# Substitutions in a minibinder against an archaeal gamma-carboxymuconolactone decarboxylase subunit-like protein

Our target, a gamma-carboxymuconolactone decarboxylase subunit-like protein from Archaea, has this sequence: MENEEKLRQRADEILNAIESMRGKVPVVNRVLSERPDLFVPNAELSMKLFEGEGSLDKKTRELVALAAAAALGGQYCMKEHIRNAAALGATKDEILEALEIAGYMCMTRSQSYAFRVFADAYGMDVE

Our starting design is a minibinder of 64 residues: SDNDDVLETARFILMMYASHFRNRLQDIAEFSSGEDAARQTAQATQDFRRRVQDVMDRARARLQ

Modelled complex:
């Protein structure tokens, strides 16, 4: 019970900071903040992943996030991570390569399903 | 303590502002040059200082 009030206050301060930086509170943050006990750890995790200590440098983390967003088809997330990666020194070529790798992974996933069906249809002996 | 919670929240928000400022400076360096870059850098720096002052003022108001 005492943690709920403290988490609400912390969530409100984080939301105020987000609004100051962006001019508005994005919908995901606004909705999740109805549960401060979920929002506060989620905000802290994001900062740890992208700004904290880690084995991947910050540019690489943004390129990894970009490739994941591209594979999932999240256009807003792709735009944000392209901008972030570029701001951290990613070149146009590096960004394009990350997108191509993401596309390649989507293609081979499709081929794995489709080609197994093809092989079965034509009696090919495959594993 | 309540004071420890206020200070930890302020610390977290300062980290968010610092990250945002760093990203803004990198964006300016990437997409601007000359006097335009200098003007934008000065504005970004002023914005960061205001945000830092705001979080410190809000934290101070909550300390017991």
């Amino acid at each position: 019970m005492e943690n709920e009030e403290k988490l609400r206050q912390r969530a409100d301060e984080i939301l105020n900071a987000i609004e100051s930086m962006r001019g508005k509170v994005p919908v995901v943050n606004r909705v999740l903040s109805e549960r401060p006990d979920l929002f506060v750890p989620n905000a802290e995790l994001s900062m740890k992943l992208f700004e904290g200590e880690g084995s991947l440098d910050k540019k690489t983390r943004e390129l990894v996030a970009l490739a994941a967003a591209a594979a999932l088809g999240g256009q807003y997330c792709m735009k944000e991570h392209i901008r972030n990666a570029a701001a951290l020194g990613a070149t146009k070529d590096e960004i394009l390569e990350a997108l191509e790798i993401a596309g390649y992974m989507c293609m081979t996933r499709s081929q794995s399903y489709a080609f197994r069906v093809f092989a079965d249809a034509y009696g090919m002996d495959v594993e | 303590s309540d004071n420890d919670d206020v200070l930890e929240t302020a610390r977290f928000i300062l980290m968010m502002y610092a990250s945002h400022f760093r990203n803004r400076l990198q964006d300016i360096a990437e997409f601007s040059s000359g006097e335009d870059a200098a003007r934008q850098t000065a504005q970004a720096t002023q914005d960061f200082r205001r945000r830092v002052q705001d979080v410190m003022d809000r934290a101070r108001a909550r300390l017991q």

The site is largely helical. The target offers a nonpolar patch made of I14, A17, M21 and M47, with charged residues such as K6, R10, E13 and E51 around it. The binder lays its first helix across this patch, while its second helix reaches target E13 and S20.

All the structures are computational predictions, and every outcome is calculated at their interfaces rather than measured. Substitutions are always in the binder. We compare each variant with the design it is built on, the current lead, which at first is the starting design.

1. We begin with M16Q+R51T. Binder M16 rests against target I14, M21 and M47, and binder R51 hydrogen-bonds to target S20. The variant ranks far lower. It has no reliable placement on the target. A polar amide plausibly suits the nonpolar patch poorly, but we cannot separate the two substitutions.

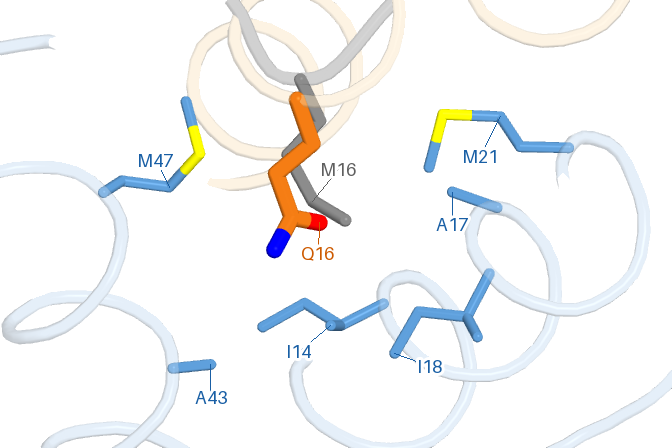
M16Q is laid onto the earlier design's pose near target I14, A17, M21 and M47, with the old side chain gray, the new one orange and target residues blue. Here and below, any dashes link polar atoms that lie close in one sampled model; only those that persist from model to model count as bonds in the text.

2. H20Q changes a first-helix histidine that lies against target M21. Predicted binding is weaker, and the binder's position becomes uncertain. The flat ring may give methionine a better surface than a flexible amide does.

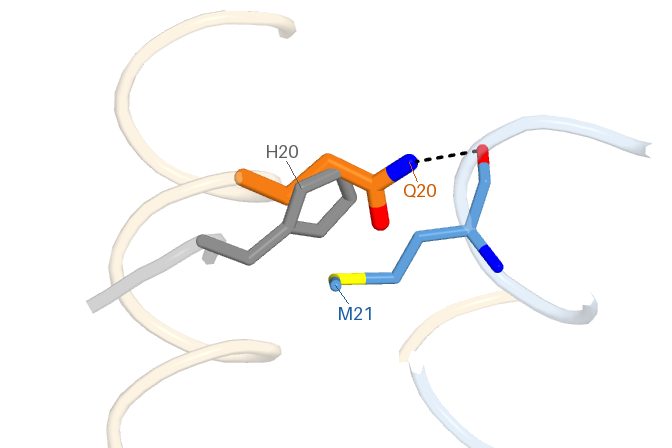
H20Q is shown beside target M21.

3. In I13R+R62K, the original isoleucine touches target E13 and A17, and the original arginine forms a salt bridge with that same glutamate. The modelled interface deteriorates sharply. We have no trustworthy new contacts to read, though a long, charged side chain beside the nonpolar patch is a likely burden.

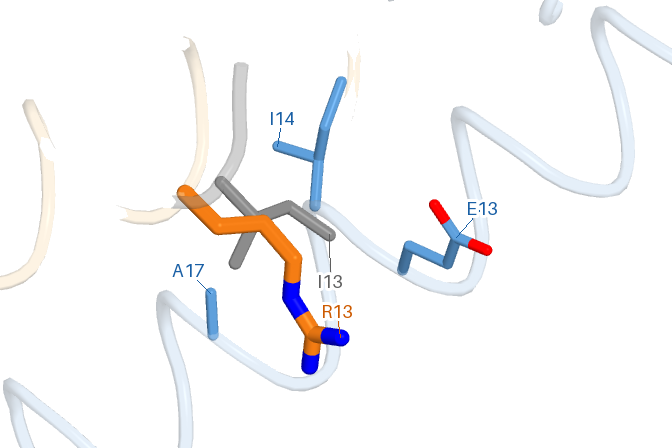
I13R is shown with target E13, I14 and A17.

4. H20P returns to the histidine on target M21. This variant ranks lower, with no dependable bound arrangement. Proline can disrupt a helix, but since glutamine also loses ground here, the shared cause may be removal of the histidine ring.

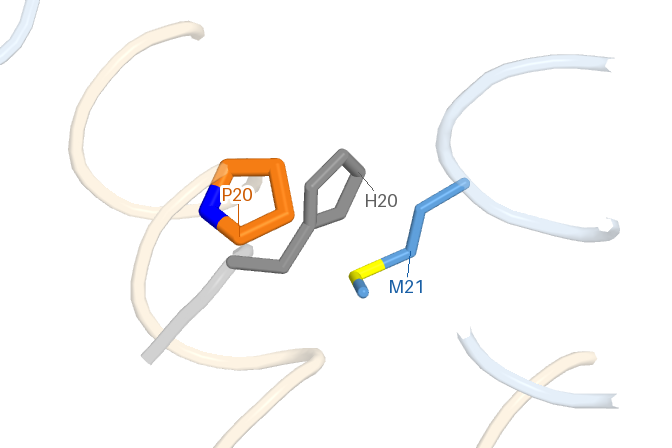
H20P appears next to target M21.

5. R51T+R62K replaces two second-helix arginines, which meet target S20 and E13 respectively. The pair is expected to reduce affinity, and the docking is unresolved. The loss is milder than in variants 1 and 3, which suggests that M16Q and I13R do damage of their own there.

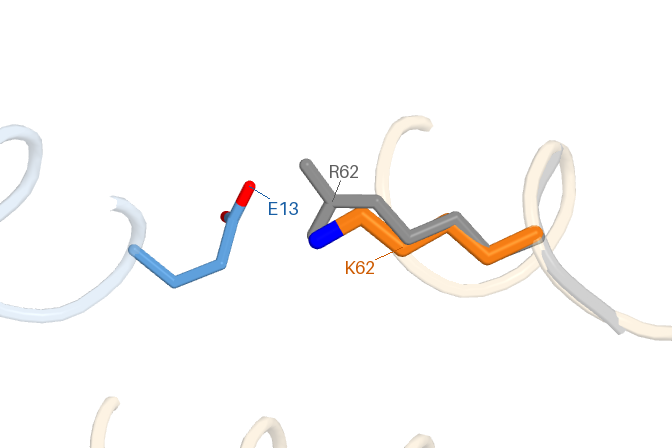
R62K is overlaid on the earlier design's pose beside target E13.

6. Q26R alters a first-helix glutamine that sits against target A87 and L88. Predicted binding is far stronger, and this becomes the current lead. The arginine keeps both neighbours, while binder I13 gains contact with target I14 and binder F12 loses target A43. The new positive charge also lies near target K58, which would normally be unfavorable, so the contacts do not readily explain so large a gain.

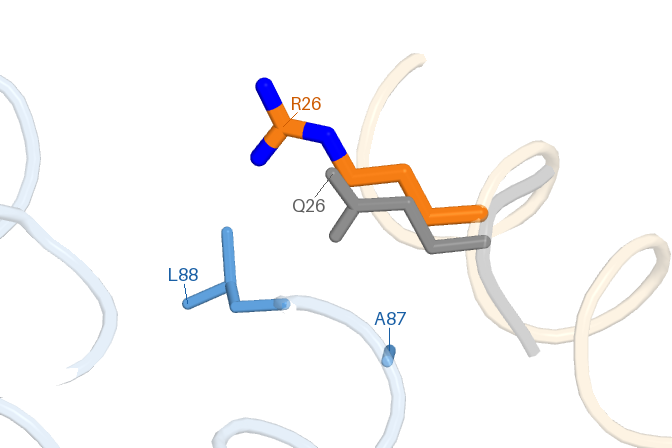
Q26R is shown with target A87 and L88.

7. With R26 carried forward, we try Y17I+S19W. Binder Y17 covers target A17, S20 and M21, and binder S19 hydrogen-bonds to target E51. The variant ranks far below the current lead and cannot be placed with confidence. Isoleucine may cover too little surface, or tryptophan may crowd a spot suited to a small polar group.

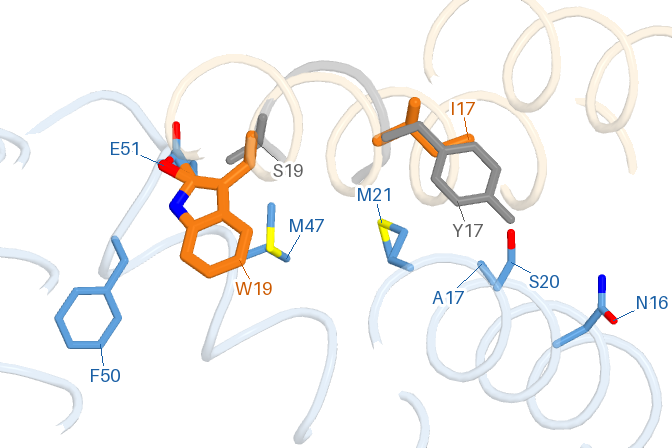
Y17I+S19W is drawn with target A17, S20, M21, M47 and E51.

8. Y17I+N23D replaces the same tyrosine, along with an asparagine that only grazes target E51. A large loss of affinity is predicted, and the binding geometry is unclear. Losing the aromatic ring is common to both Y17I variants, but aspartate could also repel target E51.

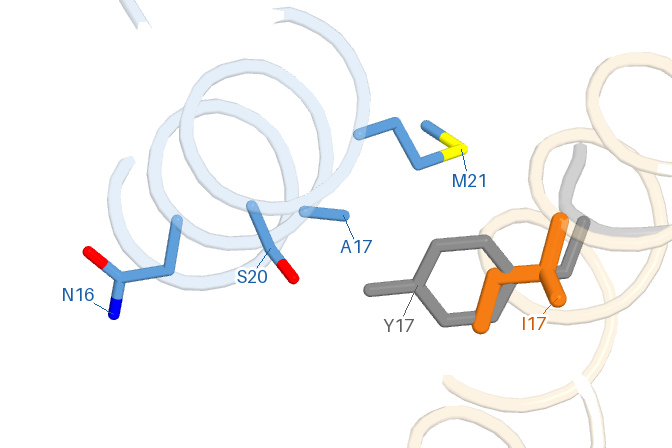
Y17I is shown among target N16, A17, S20 and M21.

9. Next comes E8R+I13Q. Binder E8 brushes target R10, while binder I13 nestles against target E13, I14 and A17. Predicted binding is much weaker, and no convincing complex emerges. Possible reasons are a positive charge near target R10 and a polar group in place of a hydrophobic contact.

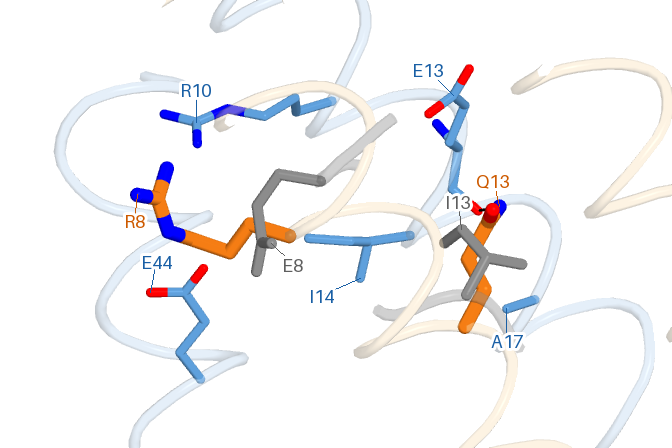
E8R+I13Q appears with target R10, E13, I14, A17 and E44.

10. F12Y+S19H changes the phenylalanine lying on target I14, E44 and M47, and the serine bonded to target E51. The modelled interface deteriorates greatly, leaving the binder's placement in doubt. The added hydroxyl may be hard to accommodate, or position 19 may resist larger side chains, which would also fit variant 7.

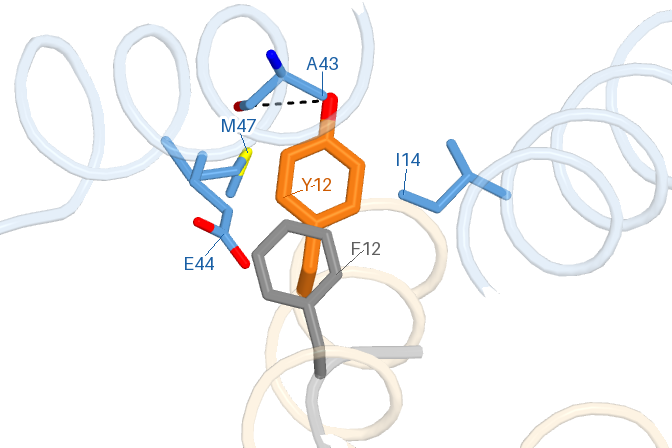
F12Y is shown against target I14, A43, E44 and M47.

11. Now consider D27A+R51Q. Binder D27 forms a salt bridge with target R83, and binder R51 hydrogen-bonds to target S20 and touches target M21. The variant ranks higher and becomes the current lead. Glutamine retains a hydrogen bond to target S20, and binder D54 gains one to target N16. Alanine gives up the salt bridge, and binder F31 also loses contact with target R83. The second helix may sit better with glutamine, although either substitution could supply the gain.

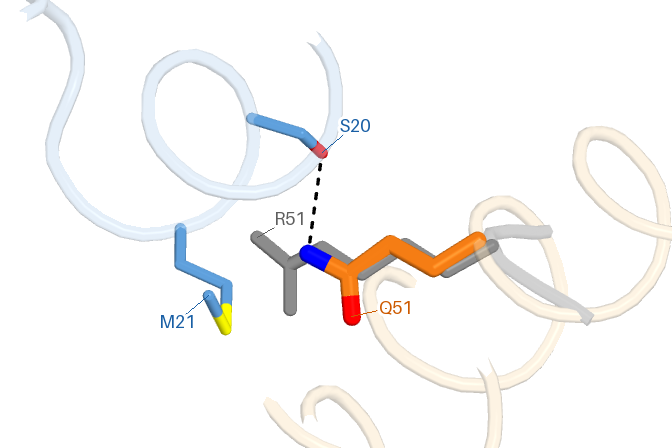
R51Q is shown beside target S20 and M21.

12. On a lead carrying R26, A27 and Q51, we make R58Q+R62Y. Binder R58 pairs with the charge of target E13 and touches target N16, and binder R62 also leans on that glutamate. Predicted binding is far weaker. Glutamine reaches target E13 without a salt bridge, tyrosine lies on target Q9, and binder D54 loses its hydrogen bond. Binder H20 gains a bond to the backbone of target M21, but removing positive charge near the glutamate probably matters more.

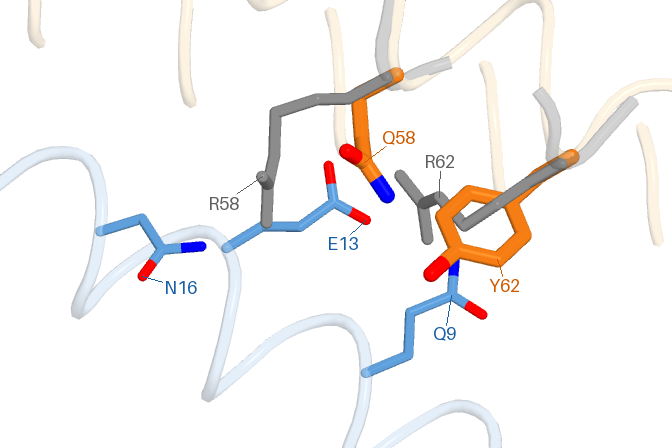
R58Q+R62Y is drawn with target Q9, E13 and N16.

13. R22H+N23K edits adjacent positions. Binder R22 makes a salt bridge to target E51 while lying near target K58, and binder N23 skims target E51 and R83. The ranking is essentially unchanged, so the current lead stays. Histidine makes no lasting contact, but lysine takes over the salt bridge and touches target N84. It seems that either position can supply the positive partner.

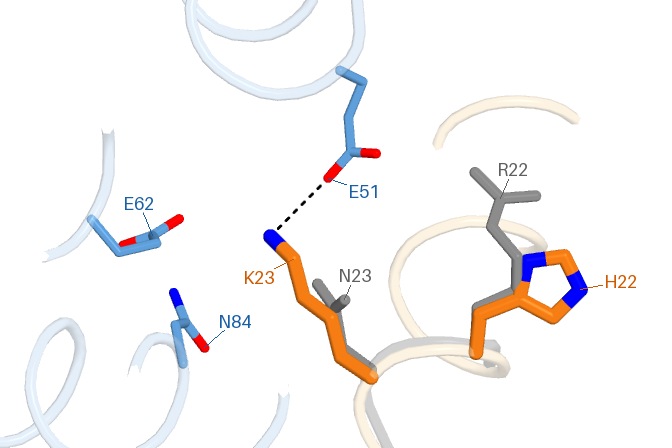
R22H+N23K is shown with target E51, E62 and N84.

14. I13R now comes alone, replacing the isoleucine on target E13, I14 and A17. It is expected to reduce affinity greatly. Arginine forms a salt bridge with target E13 and a hydrogen bond with target N16, but leaves target I14 and A17, and binder D54 loses its own bond to target N16. The new polar contacts apparently cannot repay the lost hydrophobic packing, consistent with variants 3 and 9.

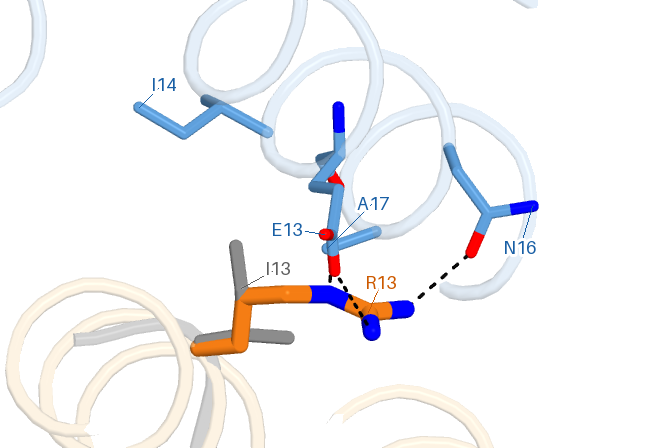
I13R appears among target E13, I14, N16 and A17.

15. S1P+M16V changes the terminal serine, which scarcely meets target K6, and the methionine spanning target I14, A17, M21 and M47. The modelled interface deteriorates. Valine reaches only the two methionines, proline has no steady partner, and binder D5 shifts its salt bridge from target K6 to target R10. Taken with variant 1, this suggests that position 16 needs both length and nonpolar character, though neither variant isolates it.

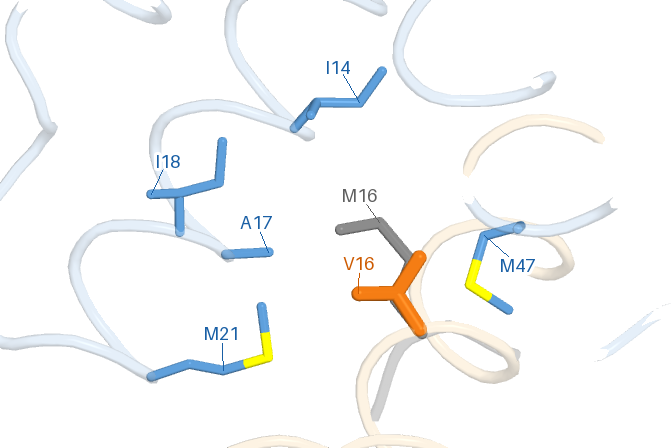
M16V is shown with target I14, A17, I18, M21 and M47.

16. R22V+D54L replaces the arginine paired with target E51 and the aspartate bonded to target N16. This variant ranks lower. Neither new side chain holds a stable contact with the target. Unlike in variant 13, nothing replaces the salt bridge, which may explain the loss along with the missing hydrogen bond.

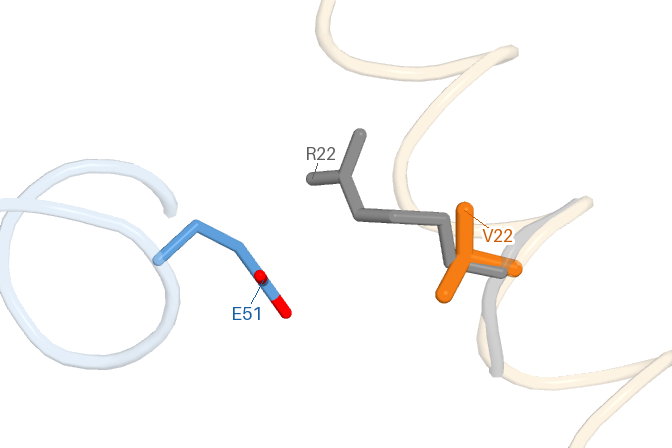
R22V is shown near target E51.

17. In R26Q+E30A, the original arginine lies on target A87 and L88 near target K58, and the glutamate touches target A86 and A87. The pair is expected to enhance affinity, and it becomes the current lead. Glutamine makes only glancing contact, alanine sits on target A87, and binder F31 gains packing against target R83 and A87. Binder N23 replaces binder S19 in hydrogen-bonding to target E51. Since arginine is the better residue in variant 6, context probably matters: it may offset binder E30, one helical turn away, and become dispensable once that charge is gone.

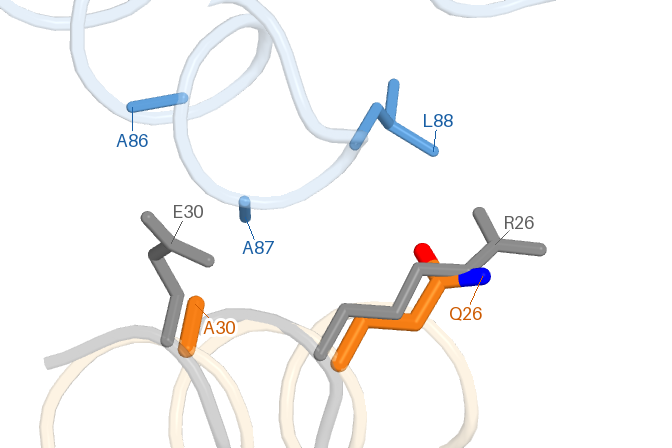
R26Q+E30A is drawn with target A86, A87 and L88.

Variant 17 is the best design overall, with a confidently modelled interface and far stronger predicted binding than the start. Position 26 is back to glutamine, so the net change is D27A+E30A+R51Q.

Its sequence is: SDNDDVLETARFILMMYASHFRNRLQAIAAFSSGEDAARQTAQATQDFRRQVQDVMDRARARLQ

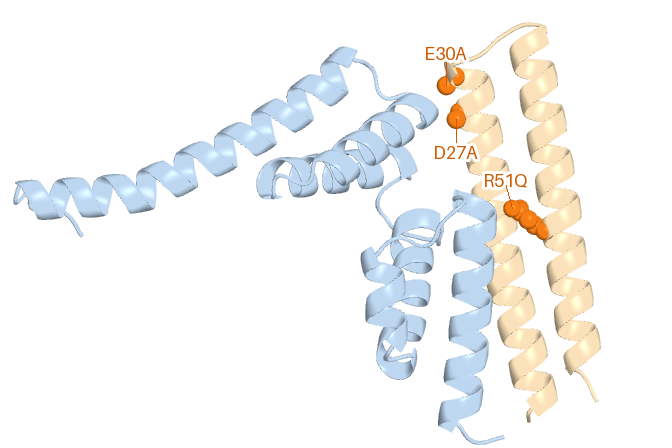
The whole final complex is shown with the target pale blue, the binder pale orange and the side chains that differ from the start as orange spheres.

So what does this target want? The predictions favor a first helix that covers the nonpolar patch with binder F12, I13, M16, Y17 and H20. Single substitutions support a hydrophobic side chain at 13 and histidine at 20. The case for aromatic rings at 12 and 17, a long nonpolar chain at 16 and a small residue at 19 rests on paired substitutions.

Around that core, the predictions favor matched polar partners: arginines at binder 58 and 62 for target E13, a positive charge at 22 or 23 for target E51, glutamine at 51 for target S20, and aspartate at 54 for target N16. Near target R83 and A87, the best model has small, neutral residues at binder 27 and 30, with binder F31 supplying packing. The changes to avoid, on these predictions, are putting charge or polarity into the hydrophobic core, shortening its side chains, and leaving target E13 or E51 without a positive partner.